The target is an acyltransferase from Lachnospiraceae, possibly a single domain of it.

Target sequence: MENAAYISPKCFFGSNKMHFGKGTFINYASFFDGSADIWIGGNCNIGMDCRFITGTHLIEDPSRRAGRYIAEPINIGNGCWIGAGVTILPGVTIGDGTVIGAGAVVTSNCENNSIYAGVPAKLIRRID

Starting antibody Fv, numbered sequentially along each chain: VH: QVQLQHSGGGLEQPGGSLRISCAASGFTEGFLYDSWVRQAPGKGLQWVSTIKAILGLTHYADSVRGRFTVSRDTSKNMVYLQMNSLRVEDTALYYCVKKNFDEQFWGQGTLVTVSS VL: DIQMTQSPATLSVSPGETVTLSCRASQSVMNFLAWYRHKAGQAPMILVSGGSTRASGAPARFSGSGYGTEFTLTITSLQSEDFAVYYCLQYMGEHLTFGQGTKVEVK

Backbone model:
């Protein structure tokens, strides 16, 4: 069983487009939007109550700002640590070995081997 | 079938400005991103800028940041590149690149020449 | 920025041969690596994305492999249209970077 991800109770999976690598641990009550693929590499730790959002809308006419529907995948590399309560927006890539502080909202791609935190998440420092 | 039409190229002096554009027709979905890629004479391909559908996020190569501005008009499926403070090294064939769900489309390019 | 180094710079081969092109990244790009063929007078054509996923419309003779920092493109049974310049592109970071290109020429 060394090849499976471990998934804690109360997680929601919106589709079968979830791809979790070997050794990855997903804590309680995380939400995985099913609009596009979610890739998480091996040996990651995903905190409780995280939200992986792959669907959104174009910002369009002022009379209805949520316009045409679009979806973009989320890609998380190997060995990442995603803190509790993190929200990841559509199309975000998080590089190998990166740490995301609890409660962050990740709106842009994150470099390898770095620490990001905040709303929106910003680079705090690079790590080895 | 998606078709990309370039416009706006030409000759300019160093320090001058040009705006180039690219229109898409023949598609039913929005584009996930629009990019500009250029090739200077005798050189390889160089990424210039990208604008993403998500939040309108923009990114620029270091060599053009502060001088070039990428923008799009989603209702017209247009992407624009406003090129200010032009330099001789900006001389290149500029391609627009548009990506929808799983396909990538390239225009044939427009030539920008910067010479004194 | 992540630097991409292609090798060899030039490859002289005969039609019908099988060749392998290399691309090395200065740091991990995970599988966010694309390959392009660029024939003179034409727009570049995407061949592979995601390190190993053949792009829609790309001929089956093209295959990519790799993850992290080392990537290869293999072209089996070279055709006349394959004598061109090939580029790798990393698209993991906010700044995209092309390799310098590998010219494949007839000999």
């Amino acid at each position: 069983m060394e090849n499976a991800a471990y998934i804690s109770p109360k997680c929601f999976f919106g589709s079968n487009k979830m791809h979790f690598g070997k050794g990855t641990f997903i804590n309680y009550a995380s939400f995985f939007d099913g609009s596009a693929d979610i890739w998480i590499g091996g040996n990651c730790n995903i905190g409780m109550d995280c939200r992986f959002i792959t669907g959104t809308h174009l910002i369009e006419d002022p009379s209805r700002r949520a316009g045409r529907y679009i979806a973009e995948p989320i890609n998380i590399g190997n060995g990442c640590w995603i803190g509790a309560g993190v929200t990841i927006l559509p199309g975000v890539t998080i590089g190998d070995g990166t740490v995301i502080g609890a409660g962050a909202v990740v709106t842009s791609n994150c470099e390898n081997n770095s620490i990001y935190a905040g709303v929106p998440a910003k680079l705090i420092r690079r790590i080895d | 079938q998606v078709q990309l039409q370039h416009s706006g190229g030409g000759l300019e002096q160093p320090g001058g400005s040009l705006r180039i554009s690219c229109a898409a027709s023949g598609f039913t979905e929005g584009f996930l991103y629009d990019s500009w890629v250029r090739q200077a004479p005798g050189k390889g391909l160089q990424w210039v800028s990208t604008i993403k559908a998500i939040l309108g996020l923009t990114h620029y190569a270091d060599s053009v940041r502060g001088r070039f501005t990428v923008s799009r008009d989603t209702s017209k499926n247009m992407v624009y590149l406003q090129m200010n403070s032009l330099r001789v090294e900006d001389t290149a064939l500029y391609y627009c690149v548009k990506k929808n769900f799983d396909e990538q489309f390239w225009g044939q390019g427009t030539l920008v020449t910067v010479s004194s | 920025d992540i630097q991409m180094t292609q090798s060899p710079a030039t490859l002289s081969v005969s039609p019908g041969e099988t060749v392998t092109l290399s691309c090395r990244a200065s740091q991990s790009v995970m599988n966010f690596l694309a390959w392009y063929r660029h024939k003179a007078g034409q727009a570049p054509m995407i061949l592979v994305s995601g390190g190993s996923t053949r792009a829609s419309g790309a001929p089956a003779r093209f295959s990519g492999s790799g993850y992290g920092t080392e990537f290869t493109l293999t072209i089996t049974s070279l055709q006349s249209e394959d004598f061109a310049v090939y580029y790798c592109l990393q698209y993991m970071g906010e700044h995209l970077t092309f390799g310098q290109g590998t010219k494949v020429e007839v000999k």

All structures are computed, and whether a replacement strengthens, weakens or maintains binding is predicted rather than measured.

## Round 1: Heavy-chain 101 and light-chain 31

Replacing F with G at heavy-chain position 101 and N with R at light-chain position 31 gives a design that ranks higher and becomes the running best. Neither original residue holds a steady target contact, nor does G101 in CDR-H3. The longer R31 in CDR-L1 lies against target W39 and hydrogen-bonds to N75. That reach may explain the gain, although neither replacement is tested alone.

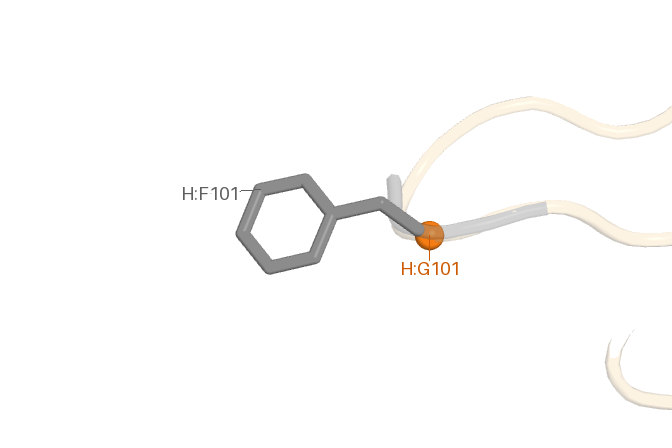
Heavy-chain F to G at position 101, with the old side chain gray and the new orange; target residues, blue in close-ups, are too distant to appear here. Dashes in these pictures mark polar contacts in a single prediction; a bond that most other predictions lack is treated as absent in the text.

## Round 2: Heavy-chain 55 and light-chain 28

With L to F at heavy-chain position 55 and S to D at light-chain position 28, the modelled interaction gets much weaker. F55 in CDR-H2 rests on target L89, which leucine only grazed. In CDR-L1, D28 keeps the backbone hydrogen bond to target N112 but trades serine's bond to target D96 for an encounter between negative charges. Light-chain Q27 also loses its bond to N112. Repulsion is a likely cause, though F55 may contribute.

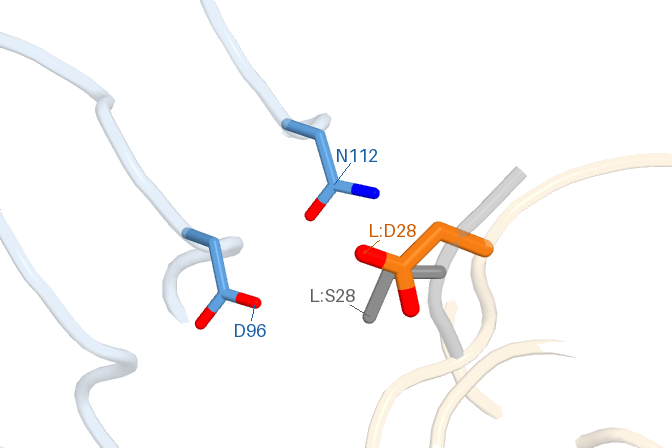
Light-chain S to D at position 28, with target D96 and N112.

## Round 3: Light-chain 30

Light-chain M to R at position 30 ranks lower than the running best. Methionine lies against target G77 and T93; arginine keeps G77, leaves T93 and forms a salt bridge with D96. Light-chain S28 meanwhile loses its hydrogen bond to D96, suggesting that the new charge pair displaces a useful interaction.

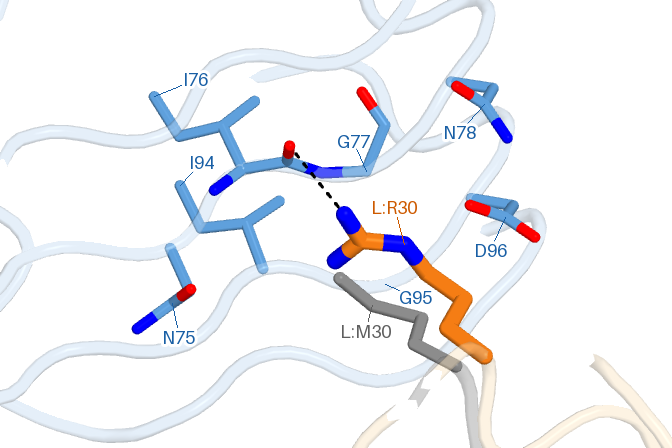
Light-chain M to R at position 30, with target residues including G77 and D96.

## Round 4: Heavy-chain 54 and light-chain 30

Heavy-chain I to M at position 54 and light-chain M to Q at position 30 leave the ranking essentially unchanged, and neither is kept. In CDR-H2, M54 retains target P90 but exchanges T56 and I70 for L89. Q30 gives up packing against target G77 and T93 for hydrogen bonds to D96 and the I94 backbone. These exchanges appear to balance.

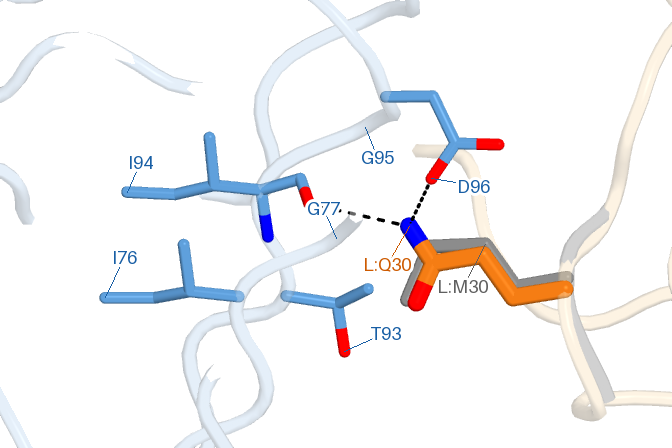
Light-chain M to Q at position 30, with target residues including T93, I94 and D96.

## Round 5: Heavy-chain 29 and light-chain 31

The score hardly distinguishes the running best from a design with E to Y at heavy-chain position 29 and R to Y at light-chain position 31. Position 29 in CDR-H1 stays peripheral, brushing target R68 and now Y69. Y31 loses the contact with target W39 but still hydrogen-bonds to N75, so a positive charge seems dispensable here. Arginine stays.

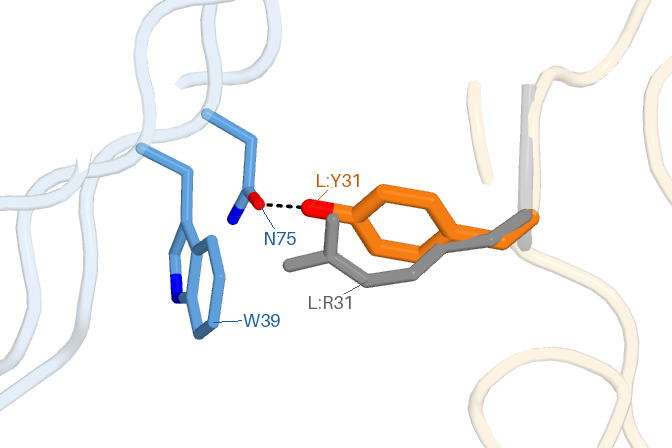
Light-chain R to Y at position 31, with target W39 and N75.

## Round 6: Heavy-chain 33

Heavy-chain Y to M at position 33 ranks about level and is not adopted. The CDR-H1 tyrosine leans on target E72, whereas methionine finds no lasting partner. Either that contact matters little, or a new backbone hydrogen bond from heavy-chain T28 to target R68 compensates.

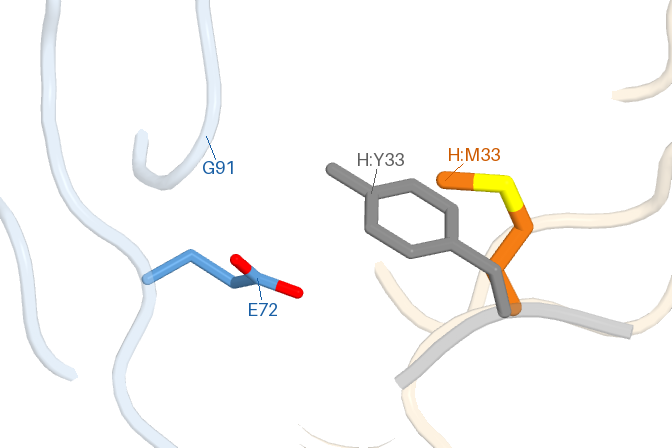
Heavy-chain Y to M at position 33, with target E72 and G91.

## Round 7: Heavy-chain 29

After E to P at heavy-chain position 29, the modelled interaction is about as strong as before, and the running best stands. Both residues only skim target R68, so removing the charge and stiffening the backbone apparently cost little. A new salt bridge between heavy-chain K99 and target E72 brings no evident advantage.

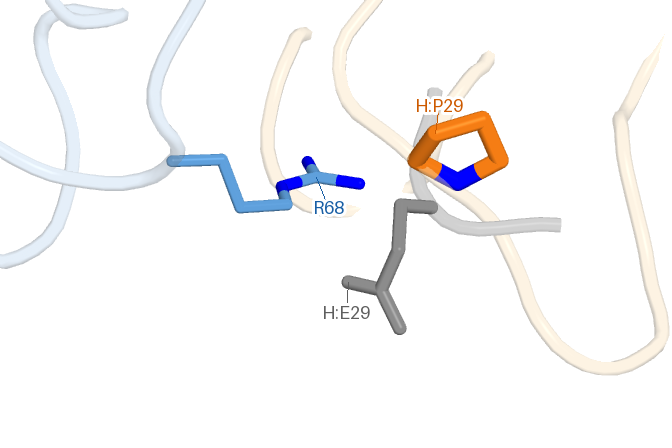
Heavy-chain E to P at position 29, with target R68.

## Round 8: Light-chain 30 and 31

Light-chain M to A at position 30, together with R to D at position 31, is far inferior by the score. The complex can no longer be placed reliably, so new contacts cannot be described. Both side chains shorten and one reverses charge, plausibly removing support at target G77, T93, W39 and N75. Their separate effects are unknown.

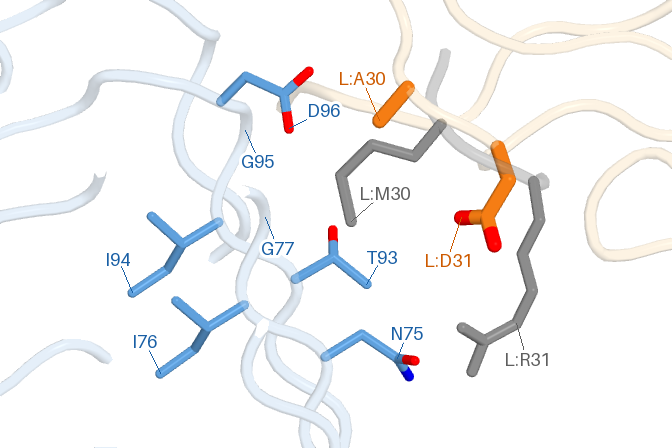
Light-chain M to A at position 30 and R to D at position 31, with target residues including N75, G77 and T93.

## Round 9: Heavy-chain 33 and light-chain 32

Heavy-chain Y to W at position 33 and light-chain F to W at position 32 produce a near tie and are set aside. W33 makes only glancing contact with target E72, while W32 in CDR-L1 keeps target N75 but loses T93. The larger rings seem tolerated without fitting more closely.

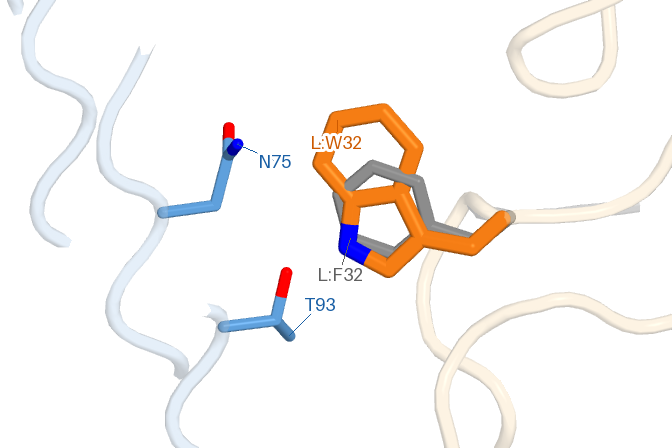
Light-chain F to W at position 32, with target N75 and T93.

## Round 10: Light-chain 28

The modelled interaction gets weaker with light-chain S to L at position 28. The backbone still bonds to target N112, but leucine has no hydroxyl to offer D96, and light-chain Q27 again loses N112. Alongside round 2, this suggests that the site suits a small hydrogen-bond donor.

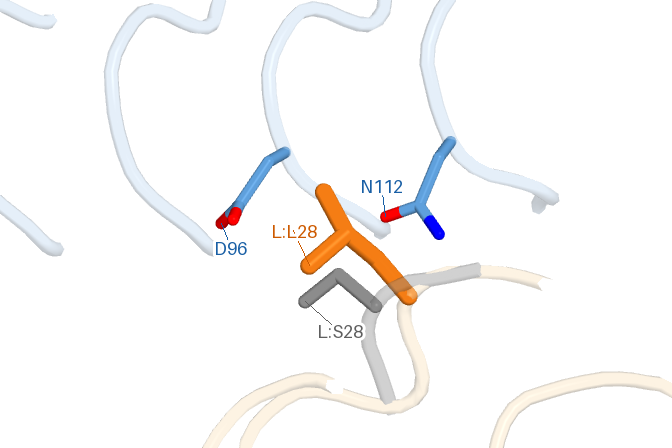
Light-chain S to L at position 28, with target D96 and N112.

## Round 11: Light-chain 92 and 94

A design with light-chain M to L at position 92 and E to Y at position 94 ranks lower. In CDR-L3, L92 gains packing against target T93 but loses the backbone hydrogen bond to N109. Y94 gives up glutamate's faint contact with target S108 and N109. Retreat from this target loop may be the cost, though neither replacement can be singled out.

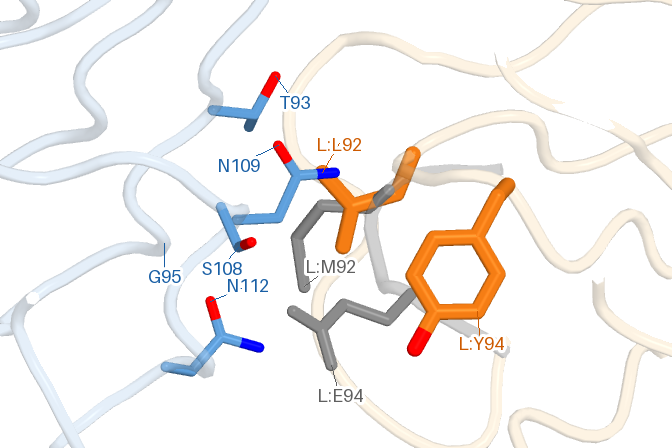
Light-chain M to L at position 92 and E to Y at position 94, with target residues including T93, S108 and N109.

## Round 12: Heavy-chain 56 and light-chain 27

Heavy-chain G to D at position 56 with light-chain Q to T at position 27 is superior by the score, and both are carried forward. Position 56 in CDR-H2 has no steady target contact before or after, and T27 in CDR-L1 preserves glutamine's hydrogen bond to target N112. Heavy-chain K99 gains a salt bridge with target E72, but that also appeared without benefit in round 7. The contacts leave this gain unexplained.

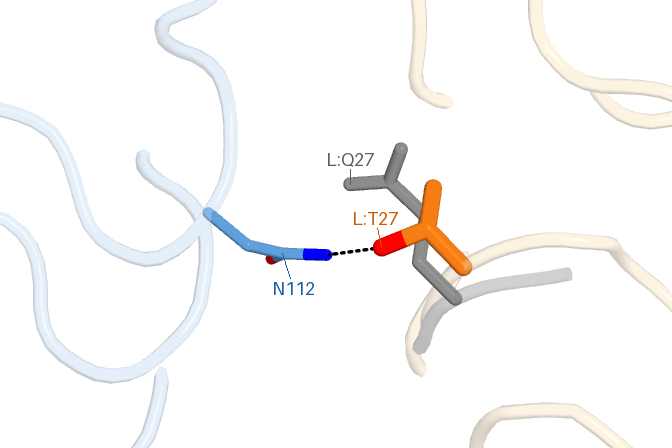
Light-chain Q to T at position 27, with target N112.

## Round 13: Heavy-chain 30 and 55

Heavy-chain G to Y at position 30 and L to Q at position 55 rank alongside the new running best without displacing it. Where the CDR-H1 glycine grazed target L58 and R68, tyrosine settles against both and I70. Q55 loses a marginal contact with target T107, and the heavy-chain K99 salt bridge disappears. Such losses may offset the added packing.

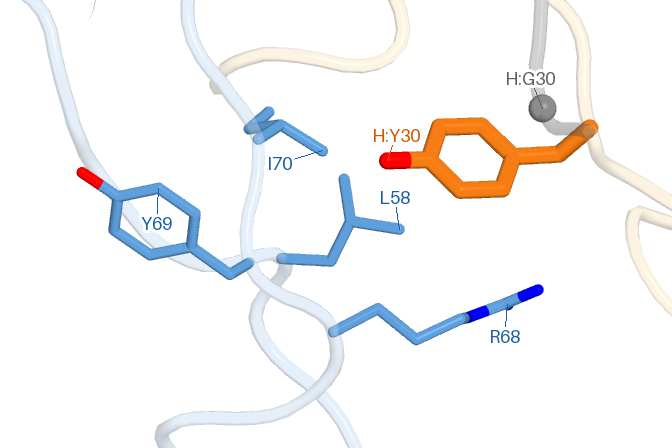
Heavy-chain G to Y at position 30, the old binder overlaid on the new pose, with target L58, R68, Y69 and I70.

## Round 14: Light-chain 93

With light-chain G to L at position 93, the modelled interaction gets much stronger, and the replacement is kept. The CDR-L3 glycine scarcely reached target N109, whereas leucine lies against both N109 and E111. Hydrogen bonds also form from light-chain E94 to the N109 backbone, heavy-chain K52 to the target T107 backbone, and the heavy-chain G101 backbone to target E72. Leucine probably fills vacant space and seats the antibody better, despite some lost contacts, including the K99 salt bridge.

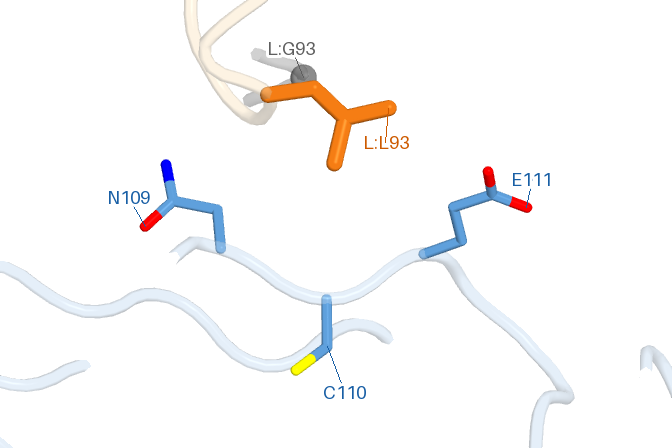
Light-chain G to L at position 93, with target N109, C110 and E111.

## The resulting design

The best design overall combines the replacements of rounds 1, 12 and 14. It ranks far higher than the start, and its interface is predicted with confidence.

Final sequence: VH: QVQLQHSGGGLEQPGGSLRISCAASGFTEGFLYDSWVRQAPGKGLQWVSTIKAILDLTHYADSVRGRFTVSRDTSKNMVYLQMNSLRVEDTALYYCVKKNGDEQFWGQGTLVTVSS VL: DIQMTQSPATLSVSPGETVTLSCRASTSVMRFLAWYRHKAGQAPMILVSGGSTRASGAPARFSGSGYGTEFTLTITSLQSEDFAVYYCLQYMLEHLTFGQGTKVEVK

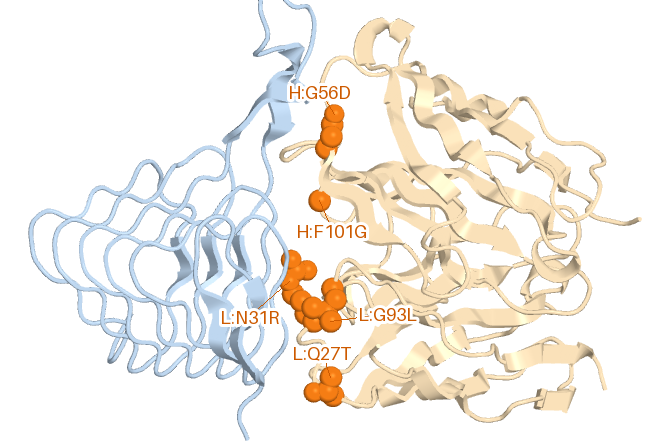
The final complex, with the target pale blue, the binder pale orange and side chains that differ from the start as orange spheres.

## What the predictions favor

The clearest preferences lie in the light chain. Position 28 favors a small donor, serine, facing target D96, and position 93 favors leucine over glycine against target N109 and E111. Position 30 appears to suit a fairly long, uncharged side chain, M or Q. Position 32 accepts F or W at target N75, and position 31 accepts R or Y, although R31 holds no steady contact in the final model. Light-chain T27, M92 and E94 hydrogen-bond to the target loop bearing N109 and N112.

The heavy chain contributes packing, with L32 on target E72, I54 on T56 and P90, and L57 on T107, while its framework T74 and N77 bond to target R68. Heavy-chain positions 29 and 33 appear permissive.

In the light chain, the predictions disfavor leucine at 28, arginine at 30, and the pairs A30 with D31 and L92 with Y94. They also caution against an acidic side chain beside target D96, and against assuming that an extra salt bridge improves a design.